Scientist: The target is a DUF86 domain-containing protein from Alphaproteobacteria: MTRSKREPGDYLNDILENAVTLKSFVQGLSFDDFSADMKTQYAVARALEIIGEATKRIPEDIRNSNPHIPWRKMAGMRDVLTHEYEGVSASILYHTATNEIDQIIEPLRAVVAALDQSD

The starting binder is a nanobody, numbered sequentially along its chain: QVKLEESGGGLVQAGGSLRLSCAASERSVIKYDMAWFRQAPGAEREFVAVIDESGSSAYYADSVKGRFTISRDNAKVTVYLQMNNLKREDTAVYFCAVDPNDSWLVTPRRIHYWGQGTQVTVSS

Predicted structure:
Amino acid sequence: MTRSKREPGDYLNDILENAVTLKSFVQGLSFDDFSADMKTQYAVARALEIIGEATKRIPEDIRNSNPHIPWRKMAGMRDVLTHEYEGVSASILYHTATNEIDQIIEPLRAVVAALDQSD
Amino acid sequence: QVKLEESGGGLVQAGGSLRLSCAASERSVIKYDMAWFRQAPGAEREFVAVIDESGSSAYYADSVKGRFTISRDNAKVTVYLQMNNLKREDTAVYFCAVDPNDSWLVTPRRIHYWGQGTQVTVSS
Repeated sequence: MTRSKREPGDYLNDILENAVTLKSFVQGLSFDDFSADMKTQYAVARALEIIGEATKRIPEDIRNSNPHIPWRKMAGMRDVLTHEYEGVSASILYHTATNEIDQIIEPLRAVVAALDQSD
Repeated sequence: QVKLEESGGGLVQAGGSLRLSCAASERSVIKYDMAWFRQAPGAEREFVAVIDESGSSAYYADSVKGRFTISRDNAKVTVYLQMNNLKREDTAVYFCAVDPNDSWLVTPRRIHYWGQGTQVTVSS
């Protein structure tokens, strides 16, 4: 017997929830504030890792239908944060959290909305 | 067999400017993001700047923001780093790098190709 599988929409919502949450972690923080705040750095890194993992679970047909979303760069974060975390500077974490994440939220909402309409 | 050749390093007084260049041996490099890293004596290699394949989007380490500008000329397969208002803490070997575009998190260990480095020394 196989276990029940999560649907693509579930993984997309995981990405969205973690993106919105992580954006709130860094809201109003300067880089100096962020770089001195190890707790927030860990929270940001964990949220990015979850986003990367969930992105790896998105079916290729959905990714190919939405080429404007940087799926490869999103998915690659999981491997970096699992295996190469020592090379990830606070500057890179801060930039990703304050710049790149904001760019994907509305595009991903559109993908989720499209899937709901197709059901 | 991509080779990256940095040039433009040297000795400069604090407050001065330098422009680094990095020429690539293969045109295939133009499809990748290009980055600069630097390494001071006894330190780990640190991120400085990255520019996307089109040259329209760039990101900087906070320590160099407002002073350094990365650019690229894909016809010449060359990336540049304009360094203004140089400080003693900018003294390092500067390395050109080809990023594989497979993560938002640019790290030294994921870099596809490294240059040999060029020395920048800022004197007071």

Where do they meet?

Colleague: On a mostly helical surface. In the binder's CDR3, Trp104 and Leu105 settle into a largely hydrophobic patch around target Met77, flanked by the charged Arg72, Lys73, Glu84 and Glu100. All structures and binding effects here are computed estimates, untested by experiment.

Scientist: Take the binder's CDR3 first: Ser103 to Arg, Leu105 to Tyr and Arg109 to Ser?

Colleague: This step is predicted to diminish binding sharply, so the start remains the working design. Ser103 originally rests against target Gly76, Leu105 fills the hydrophobic patch, and Arg109 grazes target Glu84. Larger side chains may crowd the site, but the variant has no reliable pose and the mutations can't be separated.

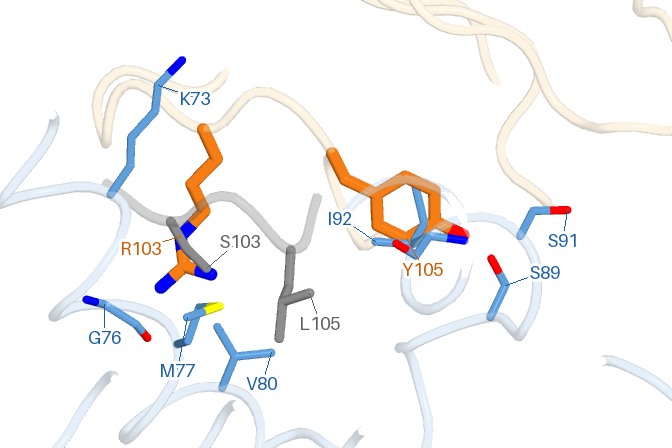
Leu105 to Tyr and Ser103 to Arg, overlaid on the earlier pose near target Gly76 and Met77, with old side chains gray, new ones orange and target residues blue. These views use one predicted model apiece and draw its polar contacts as dashes; some don't hold up in repeat predictions, and the text doesn't count them.

Scientist: What about Asp33 to Ser, Tyr59 to Pro and Arg109 to Lys?

Colleague: They are predicted to boost binding, and all three enter the working design. In CDR2, Pro59 touches target Ile92 as well as Tyr59's partner, His95, while Lys109 sits closer against target Glu84. In CDR1, Ser33 gives up the salt bridge to target Lys73, but binder Glu53 forms one, and binder Ser57 gains a hydrogen bond to target Glu100. This step alone can't apportion the credit.

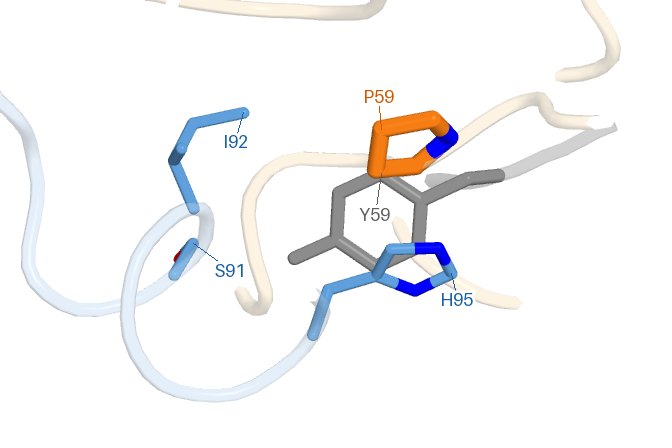
Tyr59 to Pro beside target Ser91, Ile92 and His95.

Scientist: And Val50 to Ile, Asp102 to Asn and Trp104 to Arg?

Colleague: The models expect greatly diminished binding and give no dependable pose. Val50, in CDR2, only brushes target Ile92, whereas Asp102 pairs with target Arg72 and Lys73, and Trp104 lies against target Met74, Met77 and Ile101. Losing salt bridges or burying a charge could each contribute.

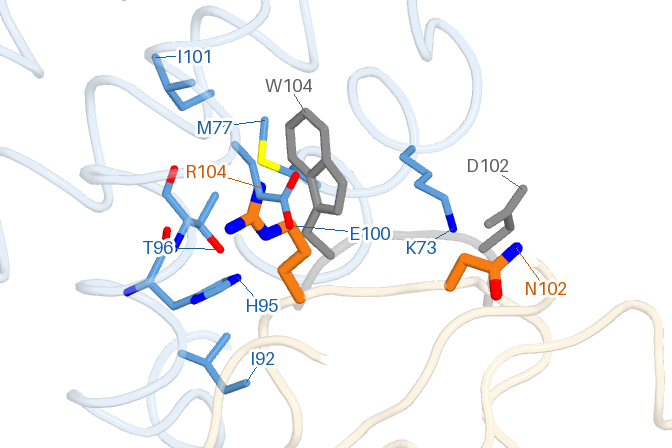
Trp104 to Arg and Asp102 to Asn, overlaid on the earlier pose near target Lys73 and Met77.

Scientist: Asp102 to Gln by itself?

Colleague: Predicted binding is essentially unchanged, so Asp stays. Gln trades the salt bridges for a hydrogen bond to target Arg72, and binder Asp52 picks up a salt bridge to target Lys73. A neutral polar group seems sufficient here.

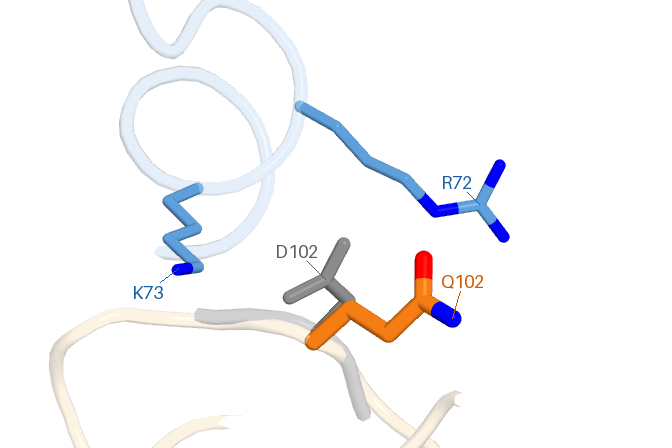
Asp102 to Gln beside target Arg72 and Lys73.

Scientist: Trp104 to Leu?

Colleague: That is predicted to diminish binding severely, and Trp is kept. Leu still reaches target Met74 and Met77 but loses Pro70 and Ile101, and the polar links from binder Glu53 and Ser57 disappear. The pocket probably needs the broad indole ring to fill it.

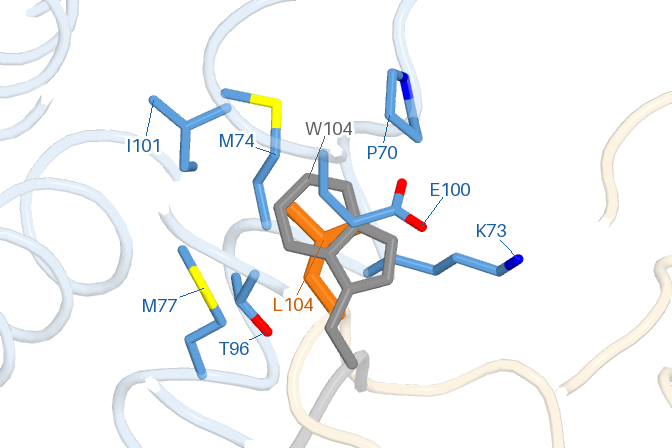
Trp104 to Leu among target Pro70, Met74, Met77 and Ile101.

Scientist: Next door, Leu105 to Arg?

Colleague: Binding is again predicted to diminish steeply, so Leu stays. It nestles among target Met77, Val80, Leu81 and Val88. The variant's pose is uncertain, but those nonpolar neighbours would offer a charged side chain little compensation for leaving water.

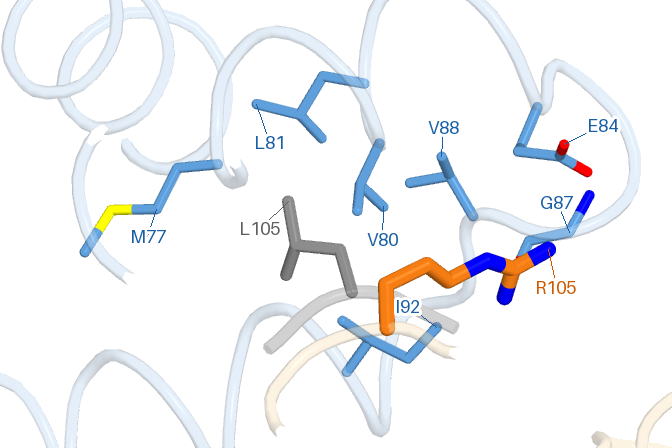
Leu105 to Arg near target Met77, Val80, Leu81 and Val88.

Scientist: How does Arg110 to Asn fare?

Colleague: It leaves predicted binding about level and isn't adopted. Arg lies against target Val80 and Glu84, which the shorter Asn hardly reaches. Either those contacts matter little, or new backbone-directed hydrogen bonds from binder Ser103 and Trp104 offset their loss.

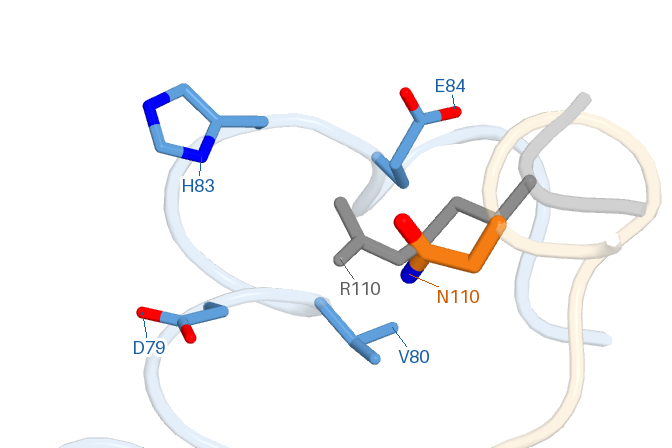
Arg110 to Asn near target Val80 and Glu84.

Scientist: In CDR2, Asp52 to Tyr?

Colleague: Tyr is predicted to boost binding and joins the working design. Asp only skims target Lys73, whereas Tyr packs against it, and binder Ser57 adds a hydrogen bond to target His95. The ring plausibly covers lysine's hydrocarbon stem while binder Glu53 and Asp102 balance its charge.

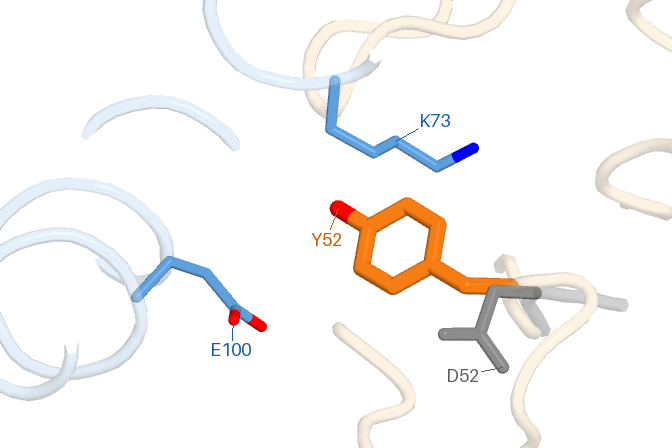
Asp52 to Tyr near target Lys73 and Glu100.

Scientist: Ser57 to Ile, in the same loop?

Colleague: It is predicted to diminish binding, so Ser remains. Serine's hydroxyl hydrogen-bonds to target His95 and Glu100. Ile can't do that and scarcely contacts either, which likely explains the cost.

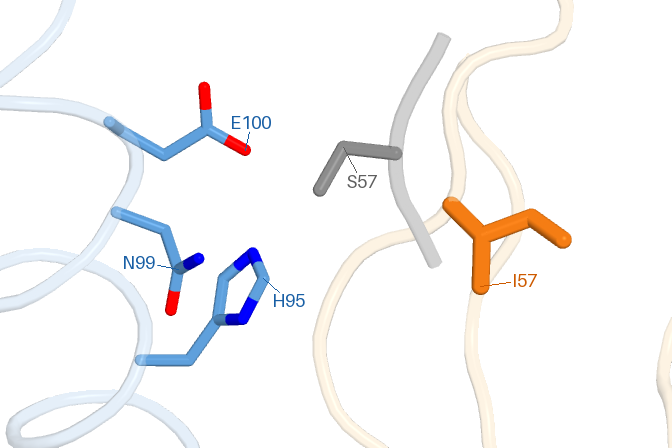
Ser57 to Ile near target His95 and Glu100.

Scientist: Suppose we combine Glu53 to Tyr, Ser57 to Gln and Trp104 to Glu?

Colleague: Predicted binding diminishes drastically, with no trustworthy pose. This removes Glu53's salt bridge to target Lys73, replaces Ser57's hydroxyl and puts an acid where Trp104 fills the pocket. The Trp change is a strong suspect given the Leu result, though it isn't isolated.

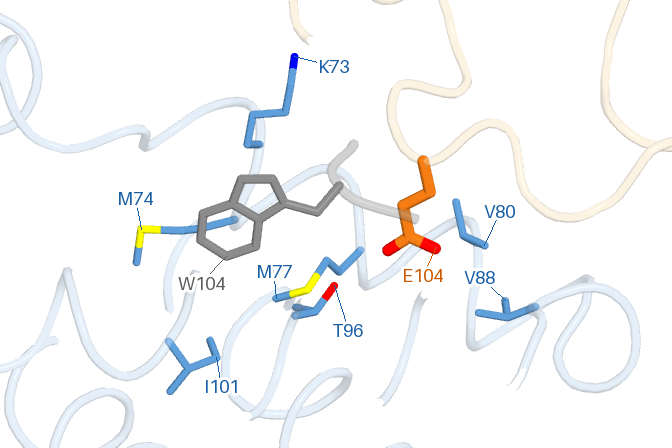
Trp104 to Glu, overlaid on the earlier pose near target Met74, Met77 and Ile101.

Scientist: Ser33 to Gln?

Colleague: No appreciable change in binding is predicted, and Ser is retained. Gln turns a glancing contact with target Lys73 into a hydrogen bond, while binder Asp102 stops packing against target Arg72. The two may cancel.

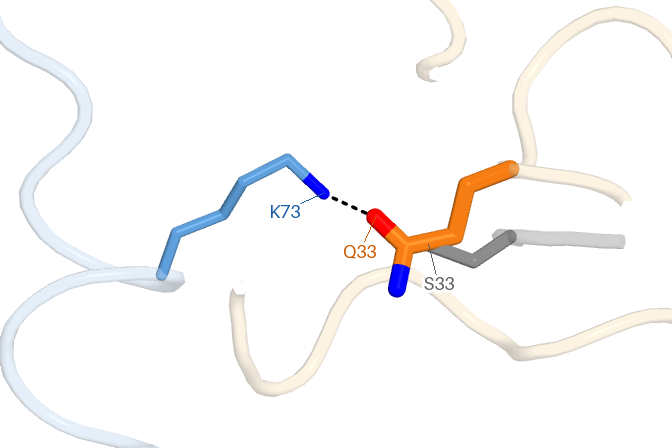
Ser33 to Gln beside target Lys73.

Scientist: What does Ser57 to Trp do?

Colleague: It is predicted to diminish binding heavily and is set aside. Trp loses serine's hydrogen bonds and only grazes target Glu100 and Gln103. Binder Asp102 also loses its salt bridges, suggesting that the bulky ring shifts the wider interface.

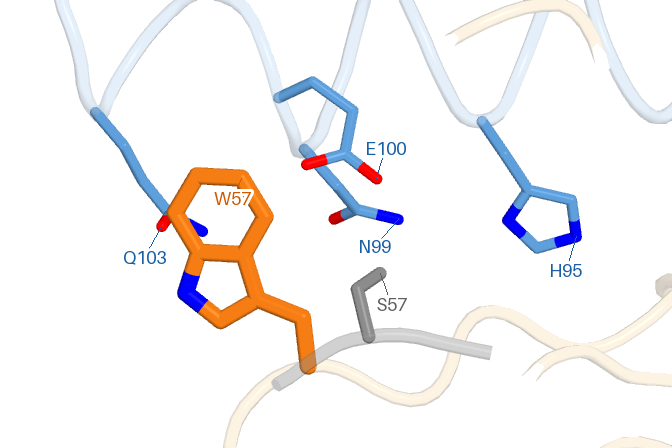
Ser57 to Trp near target His95, Glu100 and Gln103.

Scientist: And Ser57 to Arg?

Colleague: Binding is expected to diminish, though less than with Trp, so Ser stays. Arg forms a salt bridge with target Glu100 but gives up the hydrogen bond to His95, and binder Trp104 slips off target Ile101. Together, these mutations suggest the spot suits something both small and polar.

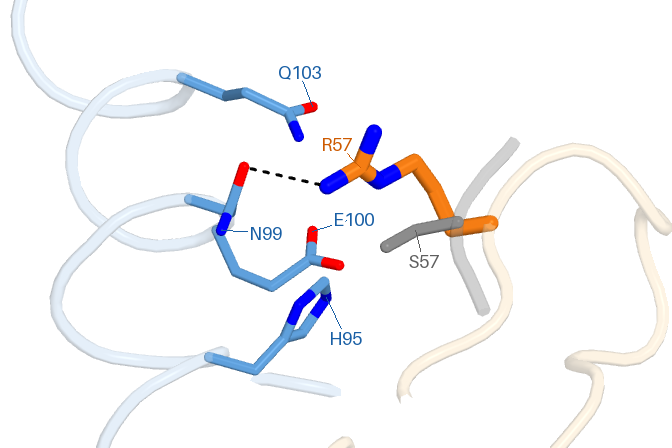
Ser57 to Arg near target His95 and Glu100.

Scientist: Ser33 to Ile, Glu53 to Trp and Ser103 to Thr?

Colleague: The trio is predicted to diminish binding greatly and isn't carried forward. Thr103 keeps contact with target Gly76 and adds hydrogen bonds to the backbone of Lys73 and Met77, but neither Ile33 nor Trp53 holds on to the target. Salt bridges from binder Glu53 to Lys73 and from binder Asp102 to Arg72 vanish, a possible but unisolated cause.

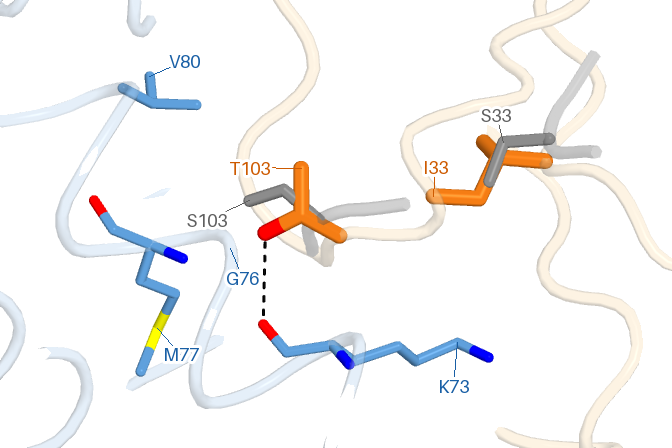
Ser103 to Thr and Ser33 to Ile near target Lys73, Gly76 and Met77.

Scientist: What if we restore the starting residue with Pro59 to Tyr?

Colleague: The reversal is predicted to diminish binding sharply, which supports keeping Pro in this background. Pro leans on target His95, while Tyr also packs against and hydrogen-bonds to Ser91 and Ile92. Binder Asp62 loses its hydrogen bond to target Ser91, and Leu105 leaves target Val88, but the contacts don't really explain so large a drop. Proline's constraint on the backbone may matter.

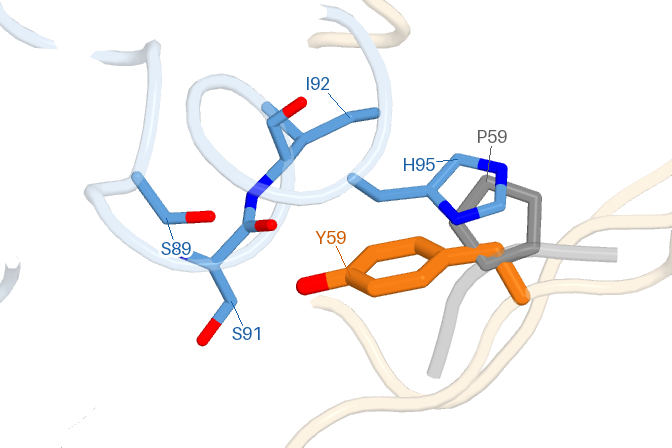
Pro59 to Tyr beside target Ser91, Ile92 and His95.

Scientist: Ser103 to Arg, Leu105 to His and Arg110 to Thr?

Colleague: Expect greatly diminished binding, with the pose unresolved. Arg may crowd Ser103's place against target Gly76, and His is more polar than Leu105's surroundings would favor. Thr may also miss Arg110's partners, target Val80 and Glu84. None can be singled out.

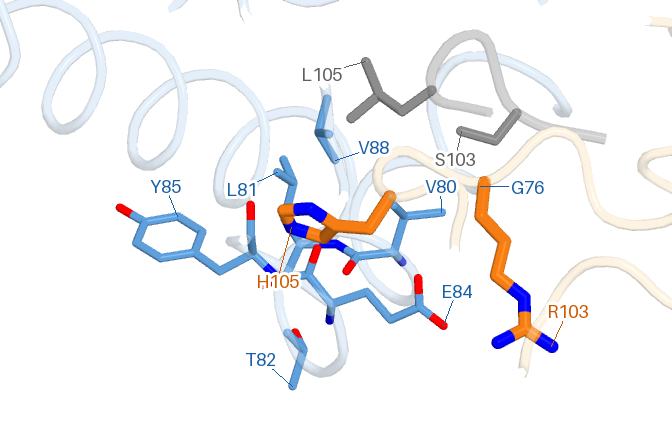
Leu105 to His and Ser103 to Arg, overlaid on the earlier pose near target Gly76, Val80 and Leu81.

Scientist: And Pro59 to Leu, Leu105 to Ile and Lys109 to Asp?

Colleague: These are predicted to diminish binding severely, again without a credible pose, so the working design stands. Leu removes the rigid ring beside target His95, Ile branches differently in the hydrophobic patch, and Asp would place an acid by target Glu84. Any of them could be responsible.

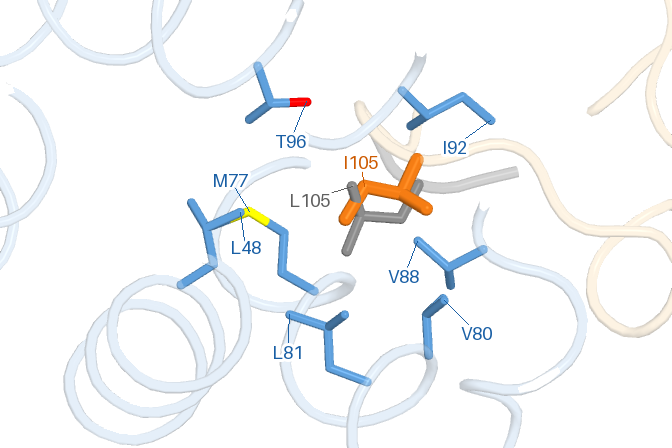
Leu105 to Ile among target Met77, Val80, Leu81 and Val88.

Scientist: Which design comes out best overall?

Colleague: The one carrying Asp33 to Ser, Asp52 to Tyr, Tyr59 to Pro and Arg109 to Lys. It has a confidently modelled interface and is predicted to boost binding greatly over the start: QVKLEESGGGLVQAGGSLRLSCAASERSVIKYSMAWFRQAPGAEREFVAVIYESGSSAPYADSVKGRFTISRDNAKVTVYLQMNNLKREDTAVYFCAVDPNDSWLVTPKRIHYWGQGTQVTVSS

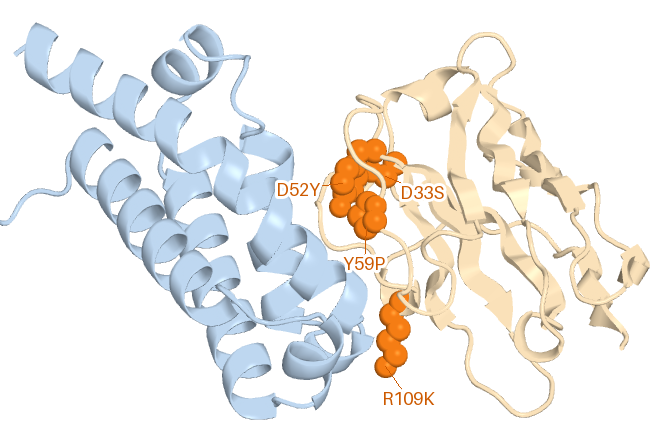
The final complex, with the target pale blue, the binder pale orange and side chains that differ from the start as orange spheres.

Scientist: So what does this target want from a binder?

Colleague: The predictions favor a hydrophobic CDR3 core, with Trp104 filling the pocket by target Met74, Met77 and Ile101, and Leu105 against target Val80, Leu81 and Val88. Around it, they favor an aromatic Tyr52 on target Lys73, a small polar Ser57 between target His95 and Glu100, and Pro59 beside His95. Binder Glu53 pairs with Lys73 and Thr107 hydrogen-bonds to target Glu84, though neither is tested alone. Binder positions 33, 102 and 110 tolerate the neutral polar replacements tried singly. The predictions argue against shrinking Trp104, putting charge into the core, enlarging Ser57 or restoring Tyr59, even when the replacement adds a salt bridge or hydrogen bond.